# Mutating a helical minibinder against an acyltransferase

The target was acyl-[acyl-carrier-protein]--UDP-N-acetylglucosamine O-acyltransferase from Pseudomonadota, the enzyme that begins lipid A synthesis. Its site combined strands and loops rich in nonpolar side chains with a neighboring, charged helical region. A 63-residue minibinder faced it mainly through its second and third helices.

Target sequence: MIDAHALIDPQAELDSNVDIGPYSIIGANVQIAAGTWIGPHVVIKGPTRIGSDNKIYQFASLGEDPQDKKYGGEPGTRLEIGDRNVIREYCTMNRGTVQGGGVTHIGDDNWIMAYTHFAHDCQVGNQTIFANGASLAGHVRIEDYVILGGFTLVHQFCVMGTHSFSGAGSVIFKDVPPFVTVWGNRAEAYGINKEGLRRCGFNADTIRALHQAYKVIYKQNLTIEQAIEELKNLSQQYEEVRQLTTFLQQSTRGIVR

Starting binder sequence: MDKTVKKILDKLIEKAEERGILSEEMIEKLERLAEDVREDGEDRTDDQQIEIGVNKFEMYFGQ

Co-folded model of the target and the binder:
């Protein structure tokens, strides 16, 4: 049901069973797939694609221009949002920039609490949780299953590795490896996220291997290159350790310690 | 029981009681969480370890 007080641009494309509450504004070049629910007082600007079965709460602002003062209105930049996300009140998600590849992307099954911010060119995976006030600067990558505690701030170009966890109020200036818990300003590493791993069905042997890998990386005064070499045999035995060592090889900003 | 584990656990039990979700099953889960935090945080202060434990409690149990 589309409320009579919603303002829908004629060029917006709305699939079946889309609900839109009163006083929401849906701009041109917005596509919304079936089953998505949009509350009242939501502003969605295009170009933006929103998948199926999302819930988007009042006062969200989706698809607005990048906040970078150097953004000059370049056409062709967009926002992409996948399926089954919950996006709570006062969330802001900006479109990408031409220099950053043109797209800000949010995947599927994410739980995104109030007052969160997604700057231009962020790439967010699936099954993440953003607690209240968590904010991403430009070009941030958030992998699947990441949990950001309330009011976590992630510096631009940083990567949060899969299954990582930040405590409330963390300020993150470097990459966070997969499976690692971080907290503080400036954030420091506090082991692996064992509780999250158990909830995702990781067996005890894998968790022990990841804990051993953490100790090699953080507790033995090794360089990253030395840590990767030390973990060579373990990474051959456990795919999850290999995910971790691959992340280390690809990190250009260094890791949170 | 390690003294630091006990401090973390006592705080987690307090939080669970405040939310009305304390049970024998919950205590077992909280004890495991406290032990995990202690193991990974042994070079941190007790207060730092407690704070991480509370953060994980809030995100995983305190919905």
């Amino acid at each position: 049901m589309i409320d009579a007080h919603a303002l829908i641009d004629p060029q917006a494309e709305l699939d079946s069973n889309v609900d839109i509450g009163p006083y929401s504004i849906i701009g041109a070049n917005v596509q919304i797939a079936a089953g998505t629910w949009i509350g009242p007082h939501v502003v969605i600007k295009g170009p933006t694609r929103i998948g199926s079965d999302n819930k988007i709460y009042q006062f969200a602002s989706l698809g607005e221009d990048p906040q970078d003062k150097k953004y000059g209105g370049e056409p062709g930049t967009r926002l992409e949002i996948g399926d089954r996300n919950v996006i709570r009140e006062y969330c802001t998600m900006n479109r990408g920039t031409v220099q950053g590849g043109g797209v800000t992307h949010i995947g599927d099954d994410n739980w995104i609490m109030a007052y969160t911010h997604f700057a231009h060119d962020c790439q967010v995976g699936n099954q993440t949780i953003f607690a209240n006030g968590a904010s991403l600067a430009g070009h941030v990558r958030i992998e699947d299953y990441v949990i950001l505690g309330g009011f976590t701030l992630v510096h631009q170009f940083c990567v949060m590795g899969t299954h990582s966890f930040s405590g409330a109020g963390s300020v993150i200036f470097k990459d966070v490896p997969p499976f690692v818990t971080v907290w503080g300003n400036r954030a420091e590493a506090y082991g692996i996220n064992k509780e999250g791993l158990r909830r995702c069905g990781f067996n005890a042997d894998t968790i022990r291997a990841l804990h051993q890998a953490y100790k090699v990386i953080y507790k033995q005064n090794l360089t990253i290159e030395q840590a990767i070499e030390e973990l060579k045999n373990l990474s051959q035995q456990y795919e999850e350790v290999r995910q971790l060592t691959t992340f280390l090889q690809q990190s250009t900003r260094g890791i949170v310690r | 029981m390690d003294k630091t584990v006990k401090k973390i656990l006592d705080k987690l039990i307090e939080k669970a009681e405040e939310r009305g979700i304390l049970s024998e099953e919950m205590i077992e889960k909280l004890e495991r969480l406290a032990e995990d935090v202690r193991e990974d945080g042994e070079d941190r202060t007790d207060d730092q370890q407690i704070e991480i434990g509370v953060n994980k409690f809030e995100m995983y149990f305190g919905q």

All structures and binding changes here were computed from predicted interfaces, not measured. Each design was compared with the parent sequence, meaning the best one up to that point. Residues numbered above 100 belong to the target, and all others to the binder.

## The charged patch and the aromatic face

The first mutation was E39K, in helix 2, where the binder's Glu39 had formed a salt bridge with the target's Lys194 and rested against His211. Checked in silico, it looked like a large downgrade. The variant could not be placed reliably on the target, probably because reversing the charge turned attraction to Lys194 into repulsion.

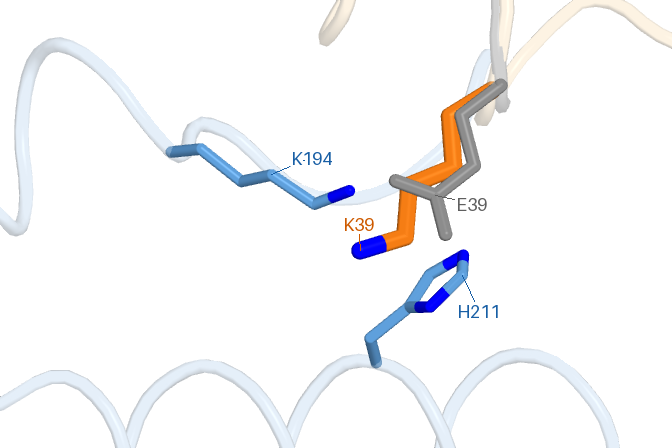
E39K, laid onto the earlier pose, with the old side chain gray, the new one orange and the target's Lys194 and His211 blue. Only one of the repeated predictions is pictured each time, with dashes for its possible hydrogen bonds; the text follows the consensus of the predictions, so the two can differ.

K56F replaced a helix 3 lysine that had touched Phe165 and Thr181 and hydrogen-bonded to the latter. With it present, the binder's hold was predicted to tighten, and this design became the parent sequence. Phe56 lay against Thr181, Trp183 and Tyr190, while the binder's Arg44 lost its salt bridge to Glu188. A ring plausibly suited this largely aromatic surface better than a charge that was costly to bury.

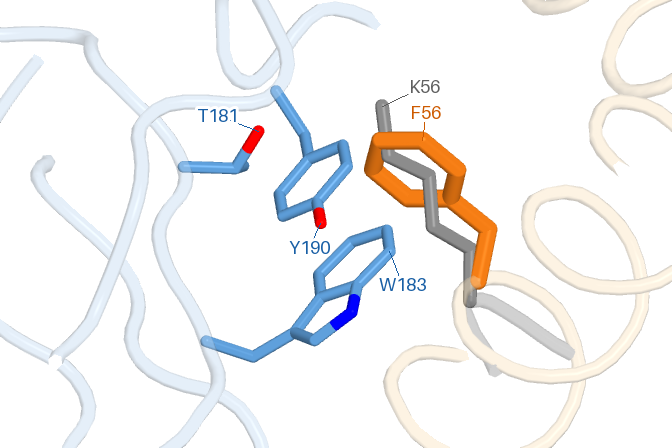
K56F with Thr181, Trp183 and Tyr190, the old binder laid onto the new pose.

D36N neutralized a helix 2 aspartate that had sat against Lys194 and paired with Arg198. The model indicated that it strongly disfavored complex formation. Asn36 hydrogen-bonded to Lys194, but the salt bridge with Arg198 was gone. Because the two side chains are nearly the same size, the missing negative charge was the likely cause.

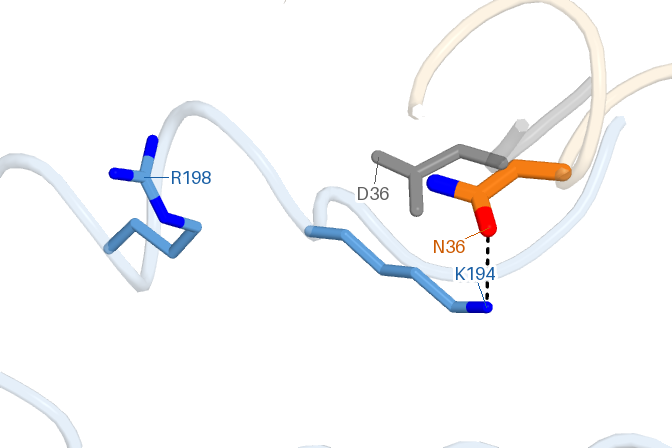
D36N beside Lys194 and Arg198.

## Around Glu195 and the target's arginines

F61Y added a hydroxyl to a helix 3 ring that had only grazed Glu195 and Arg199. Binding was expected to stay level with the parent sequence, which was retained. Tyr61 hydrogen-bonded to Glu195, but the pose shifted and the binder's Arg32 lost its salt bridge to that same glutamate. Gain and loss may have cancelled.

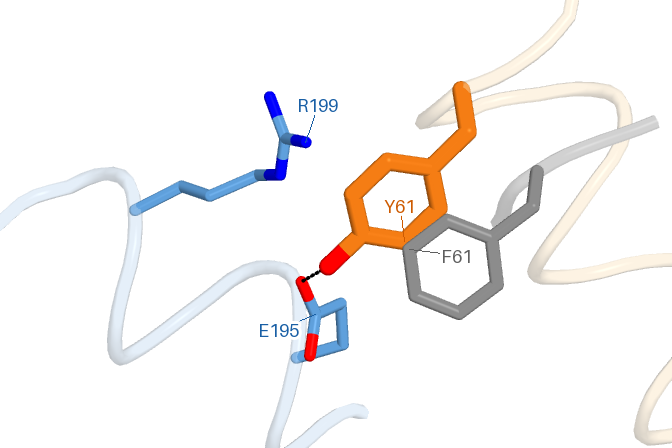
F61Y near Glu195 and Arg199.

Next came Y60L. Tyr60 had nestled among Phe165, Glu195 and Arg199, hydrogen-bonding to Asn193 and, through a backbone interaction, to Arg199. In silico, the mutation was a severe setback, and no dependable pose emerged. Leucine has neither the broad ring nor the hydroxyl, and this partly polar niche may have needed both.

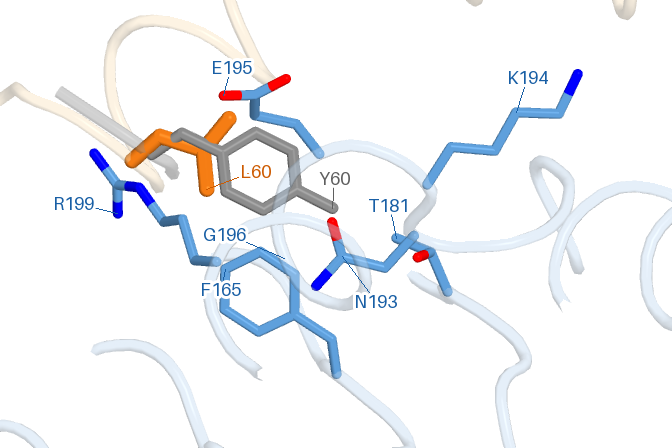
Y60L amid Phe165, Asn193, Glu195 and Arg199.

R32Y changed a helix 2 arginine that had paired with Glu195 while lying against the like-charged Arg198. The modelled hold on the target loosened greatly. Tyr32 scarcely reached Arg198, and the binder's Phe56 and Met59 lost contact with Tyr190 and Trp183, respectively. Removing the repulsion was evidently not enough; a stiff ring may have fitted this polar edge poorly.

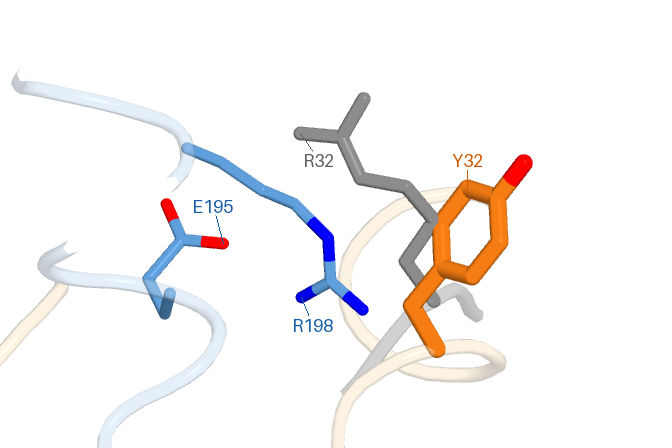
R32Y with Glu195 and Arg198.

## Helix 3 along the strands

I52N/M59F altered two helix 3 residues. Ile52 had rested on Trp183 and Tyr190, and Met59 had stretched across Phe165, Ser166, Gly167, Thr181 and Trp183. The pair was predicted to disfavor complex formation. Asn52 kept both aromatic neighbors, Phe59 lay against Ile129, Ile147 and Phe165, and Phe56 came away from Trp183 and Tyr190. An amide may have covered the rings poorly, but the effects of the two mutations could not be separated.

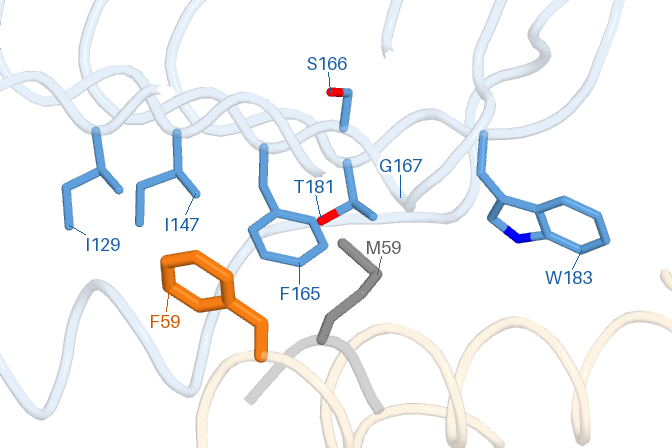
M59F with Ile129, Ile147, Phe165 and Trp183.

I52L exchanged the isoleucine on Trp183 and Tyr190 for its isomer. Binding was expected to fall far below that of the parent sequence. Leu52 still touched both rings, but Phe56 again left them, this time meeting Phe165. Side-chain shape at position 52 seemed to matter beyond hydrophobicity, perhaps by setting how the helix sat.

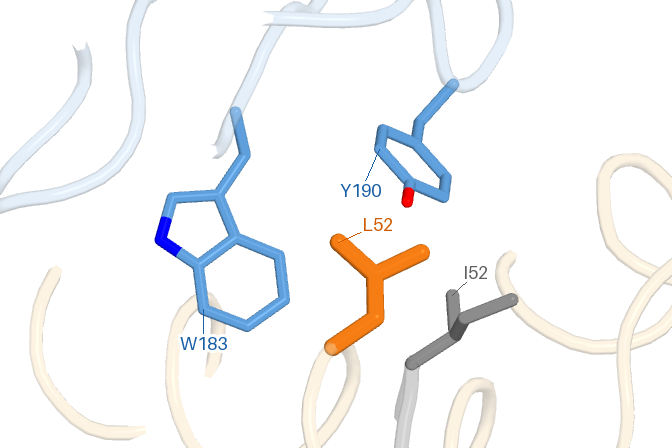
I52L against Trp183 and Tyr190.

N55Y/Y60S replaced Asn55, which had touched Trp183, and Tyr60, with its contacts to Phe165, Asn193, Glu195 and Arg199. Computationally, this design fared far worse, and its placement was uncertain. Serine's short reach could have left the tyrosine's niche empty. Since changing position 60 alone had already been damaging, little could be inferred about Tyr55.

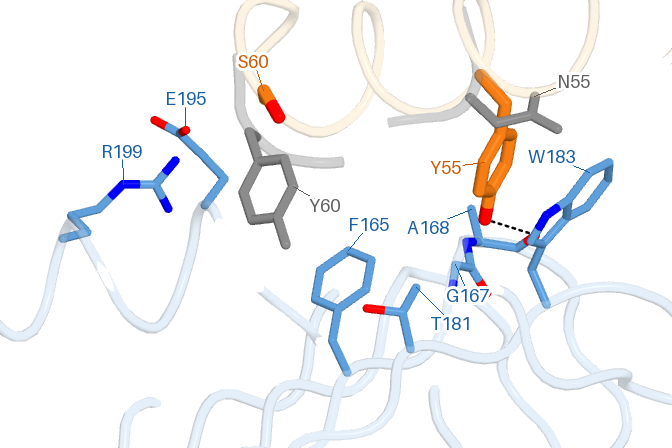
Y60S and N55Y with Phe165, Trp183, Glu195 and Arg199.

I52V trimmed one carbon from the isoleucine lying on Trp183 and Tyr190. The binder's hold was predicted to loosen sharply. Val52 kept both partners, although Met59 lost Trp183. The contacts did not explain so large a drop, but together with the leucine result it suggested a need for isoleucine's particular length and branching.

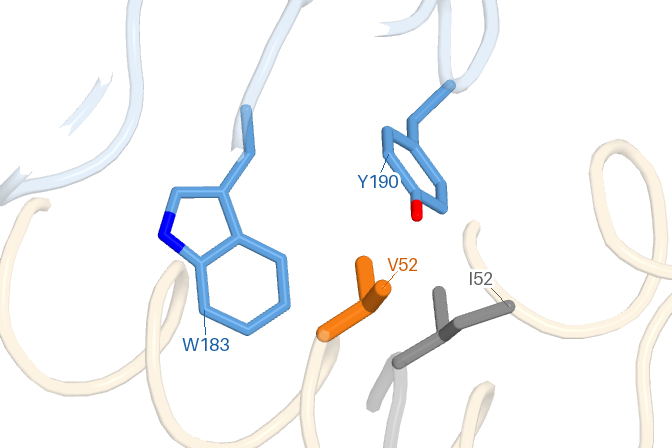
I52V against Trp183 and Tyr190.

## The far end of helix 3

F61R put a positive charge in place of the phenylalanine that brushed Glu195 and Arg199. By prediction, it heavily disfavored complex formation. Arg61 found no lasting partner, and Met59 slipped off Gly167 and Trp183. As tyrosine had been tolerated, a ring here may have supported the helix end, or the new charge may have been unwelcome near Arg199.

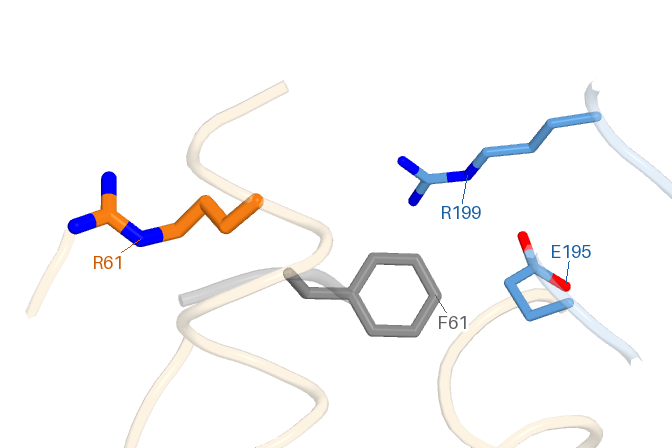
F61R near Glu195 and Arg199.

Y60R swapped the tyrosine held by Phe165, Asn193, Glu195 and Arg199 for an arginine. Expected binding decreased steeply relative to the parent sequence, and the model settled on no trustworthy pose. Length and hydrogen-bond donors apparently could not stand in for the phenol ring, and a positive charge beside Arg199 may have added to the cost.

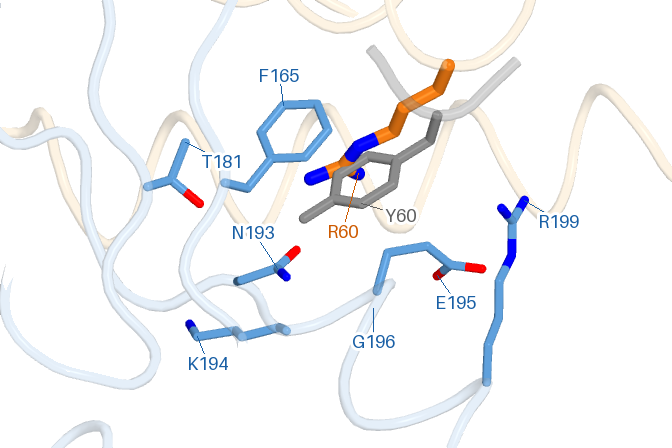
Y60R amid Phe165, Asn193, Glu195 and Arg199.

M59Y replaced the methionine spanning Phe165, Ser166, Gly167, Thr181 and Trp183. In silico it looked like a wash, and it was not carried forward. Tyr59 lay against Ala131, Ile147, Gly149 and Phe165 and hydrogen-bonded to the Gly150 backbone, while Asn55 and Phe56 lost Trp183. There appeared to be room for a ring, with the new contacts roughly offsetting those given up.

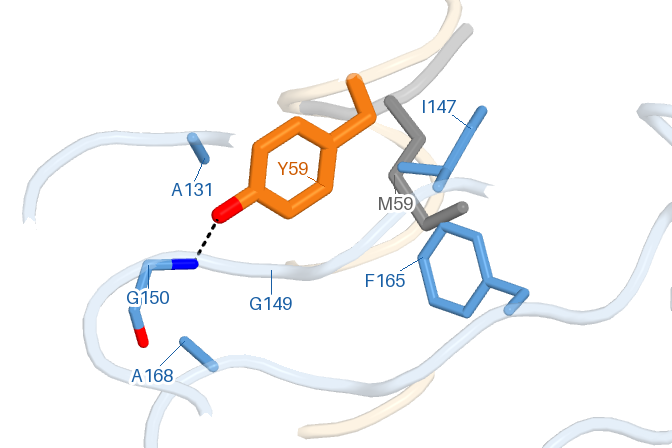
M59Y with Ala131, Ile147, Gly149, Gly150 and Phe165, the old binder laid onto the new pose.

## Helix 2 and the binder's loops

R32Q returned to the arginine that paired with Glu195 and pressed against Arg198. With this mutation, the predicted hold tightened, and the design became the parent sequence. Gln32 gave up the salt bridge but stayed against Arg198, and no other contacts changed. Glutamine probably relieved the repulsion while remaining flexible and polar enough to keep the packing that tyrosine had largely lost.

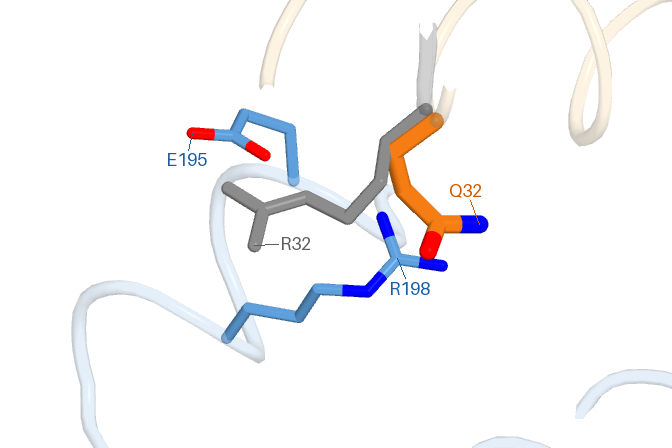
R32Q with Glu195 and Arg198.

R44W/G62V changed a loop residue and one at the end of helix 3. Arg44 had sat near the like-charged Lys219, while Gly62 had no persistent target contact. The pair was computed to favor complex formation and was carried forward. Trp44 lay against Trp183, Glu188 and Tyr190, whereas Val62 remained out of contact. The pose shifted, bringing the binder's Val37 onto Tyr190 with a backbone hydrogen bond and taking Phe56 off Trp183 and Tyr190. Aromatic packing in place of charge repulsion was a plausible explanation, although neither mutation was tested alone.

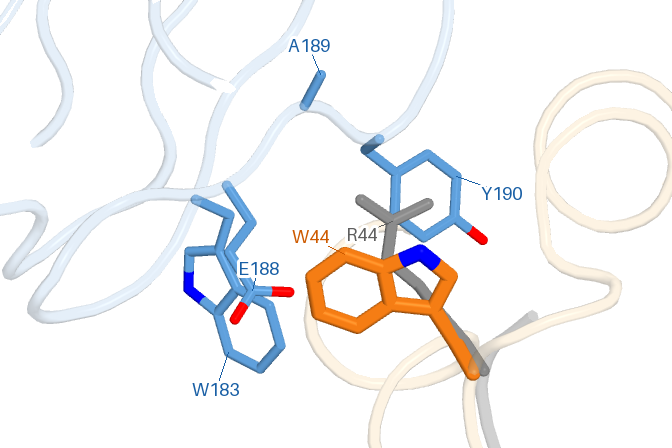
R44W with Trp183, Glu188, Ala189 and Tyr190, the old binder laid onto the new pose.

S23N altered a loop serine that had no steady contact with the target. Binding was expected to stay about level, so the parent sequence was kept. Asn23 found no partner either, as might be anticipated for a polar exchange away from the interface.

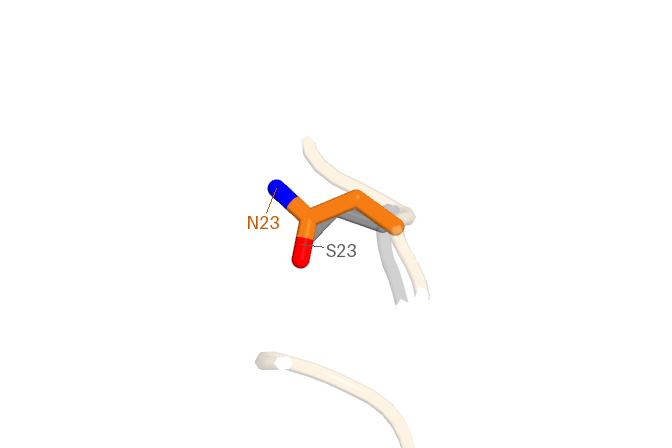
S23N, with no target residue close enough to be drawn.

## What the predictions favored

The best design carried R32Q/R44W/K56F/G62V. It was predicted to bind far better than the starting binder, and its interface was modelled with confidence.

Final binder sequence: MDKTVKKILDKLIEKAEERGILSEEMIEKLEQLAEDVREDGEDWTDDQQIEIGVNFFEMYFVQ

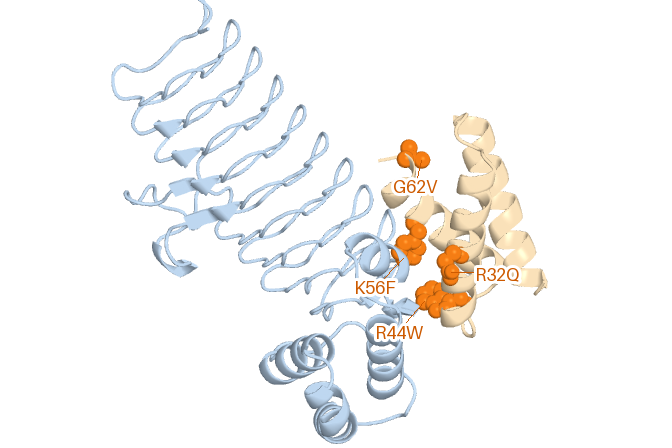
The whole final complex, with the target pale blue, the binder pale orange and the side chains that differ from the start as orange spheres.

On the target's charged side, the predictions favored acidic residues at binder positions 36 and 39, facing Arg198 and Lys194, and a neutral, flexible glutamine at 32. Asp40 and Asp43 also held polar contacts, to His211 and Lys219 respectively, but were never varied.

On the nonpolar side, they favored isoleucine at 52 against Trp183 and Tyr190, and phenylalanine at 56, which ended up against Phe165 and Thr181. Tryptophan at 44 added aromatic packing, with the caveat that it arrived alongside Val62. Tyr60, reaching between Phe165, Asn193 and Arg199, appeared to be an anchor. Position 59 accepted methionine or tyrosine, and position 61 either phenylalanine or tyrosine.

The predictions argued against removing the negative charge at 36 or reversing it at 39, placing tyrosine at 32 or arginine at 61, replacing Tyr60, and making even conservative substitutions for Ile52.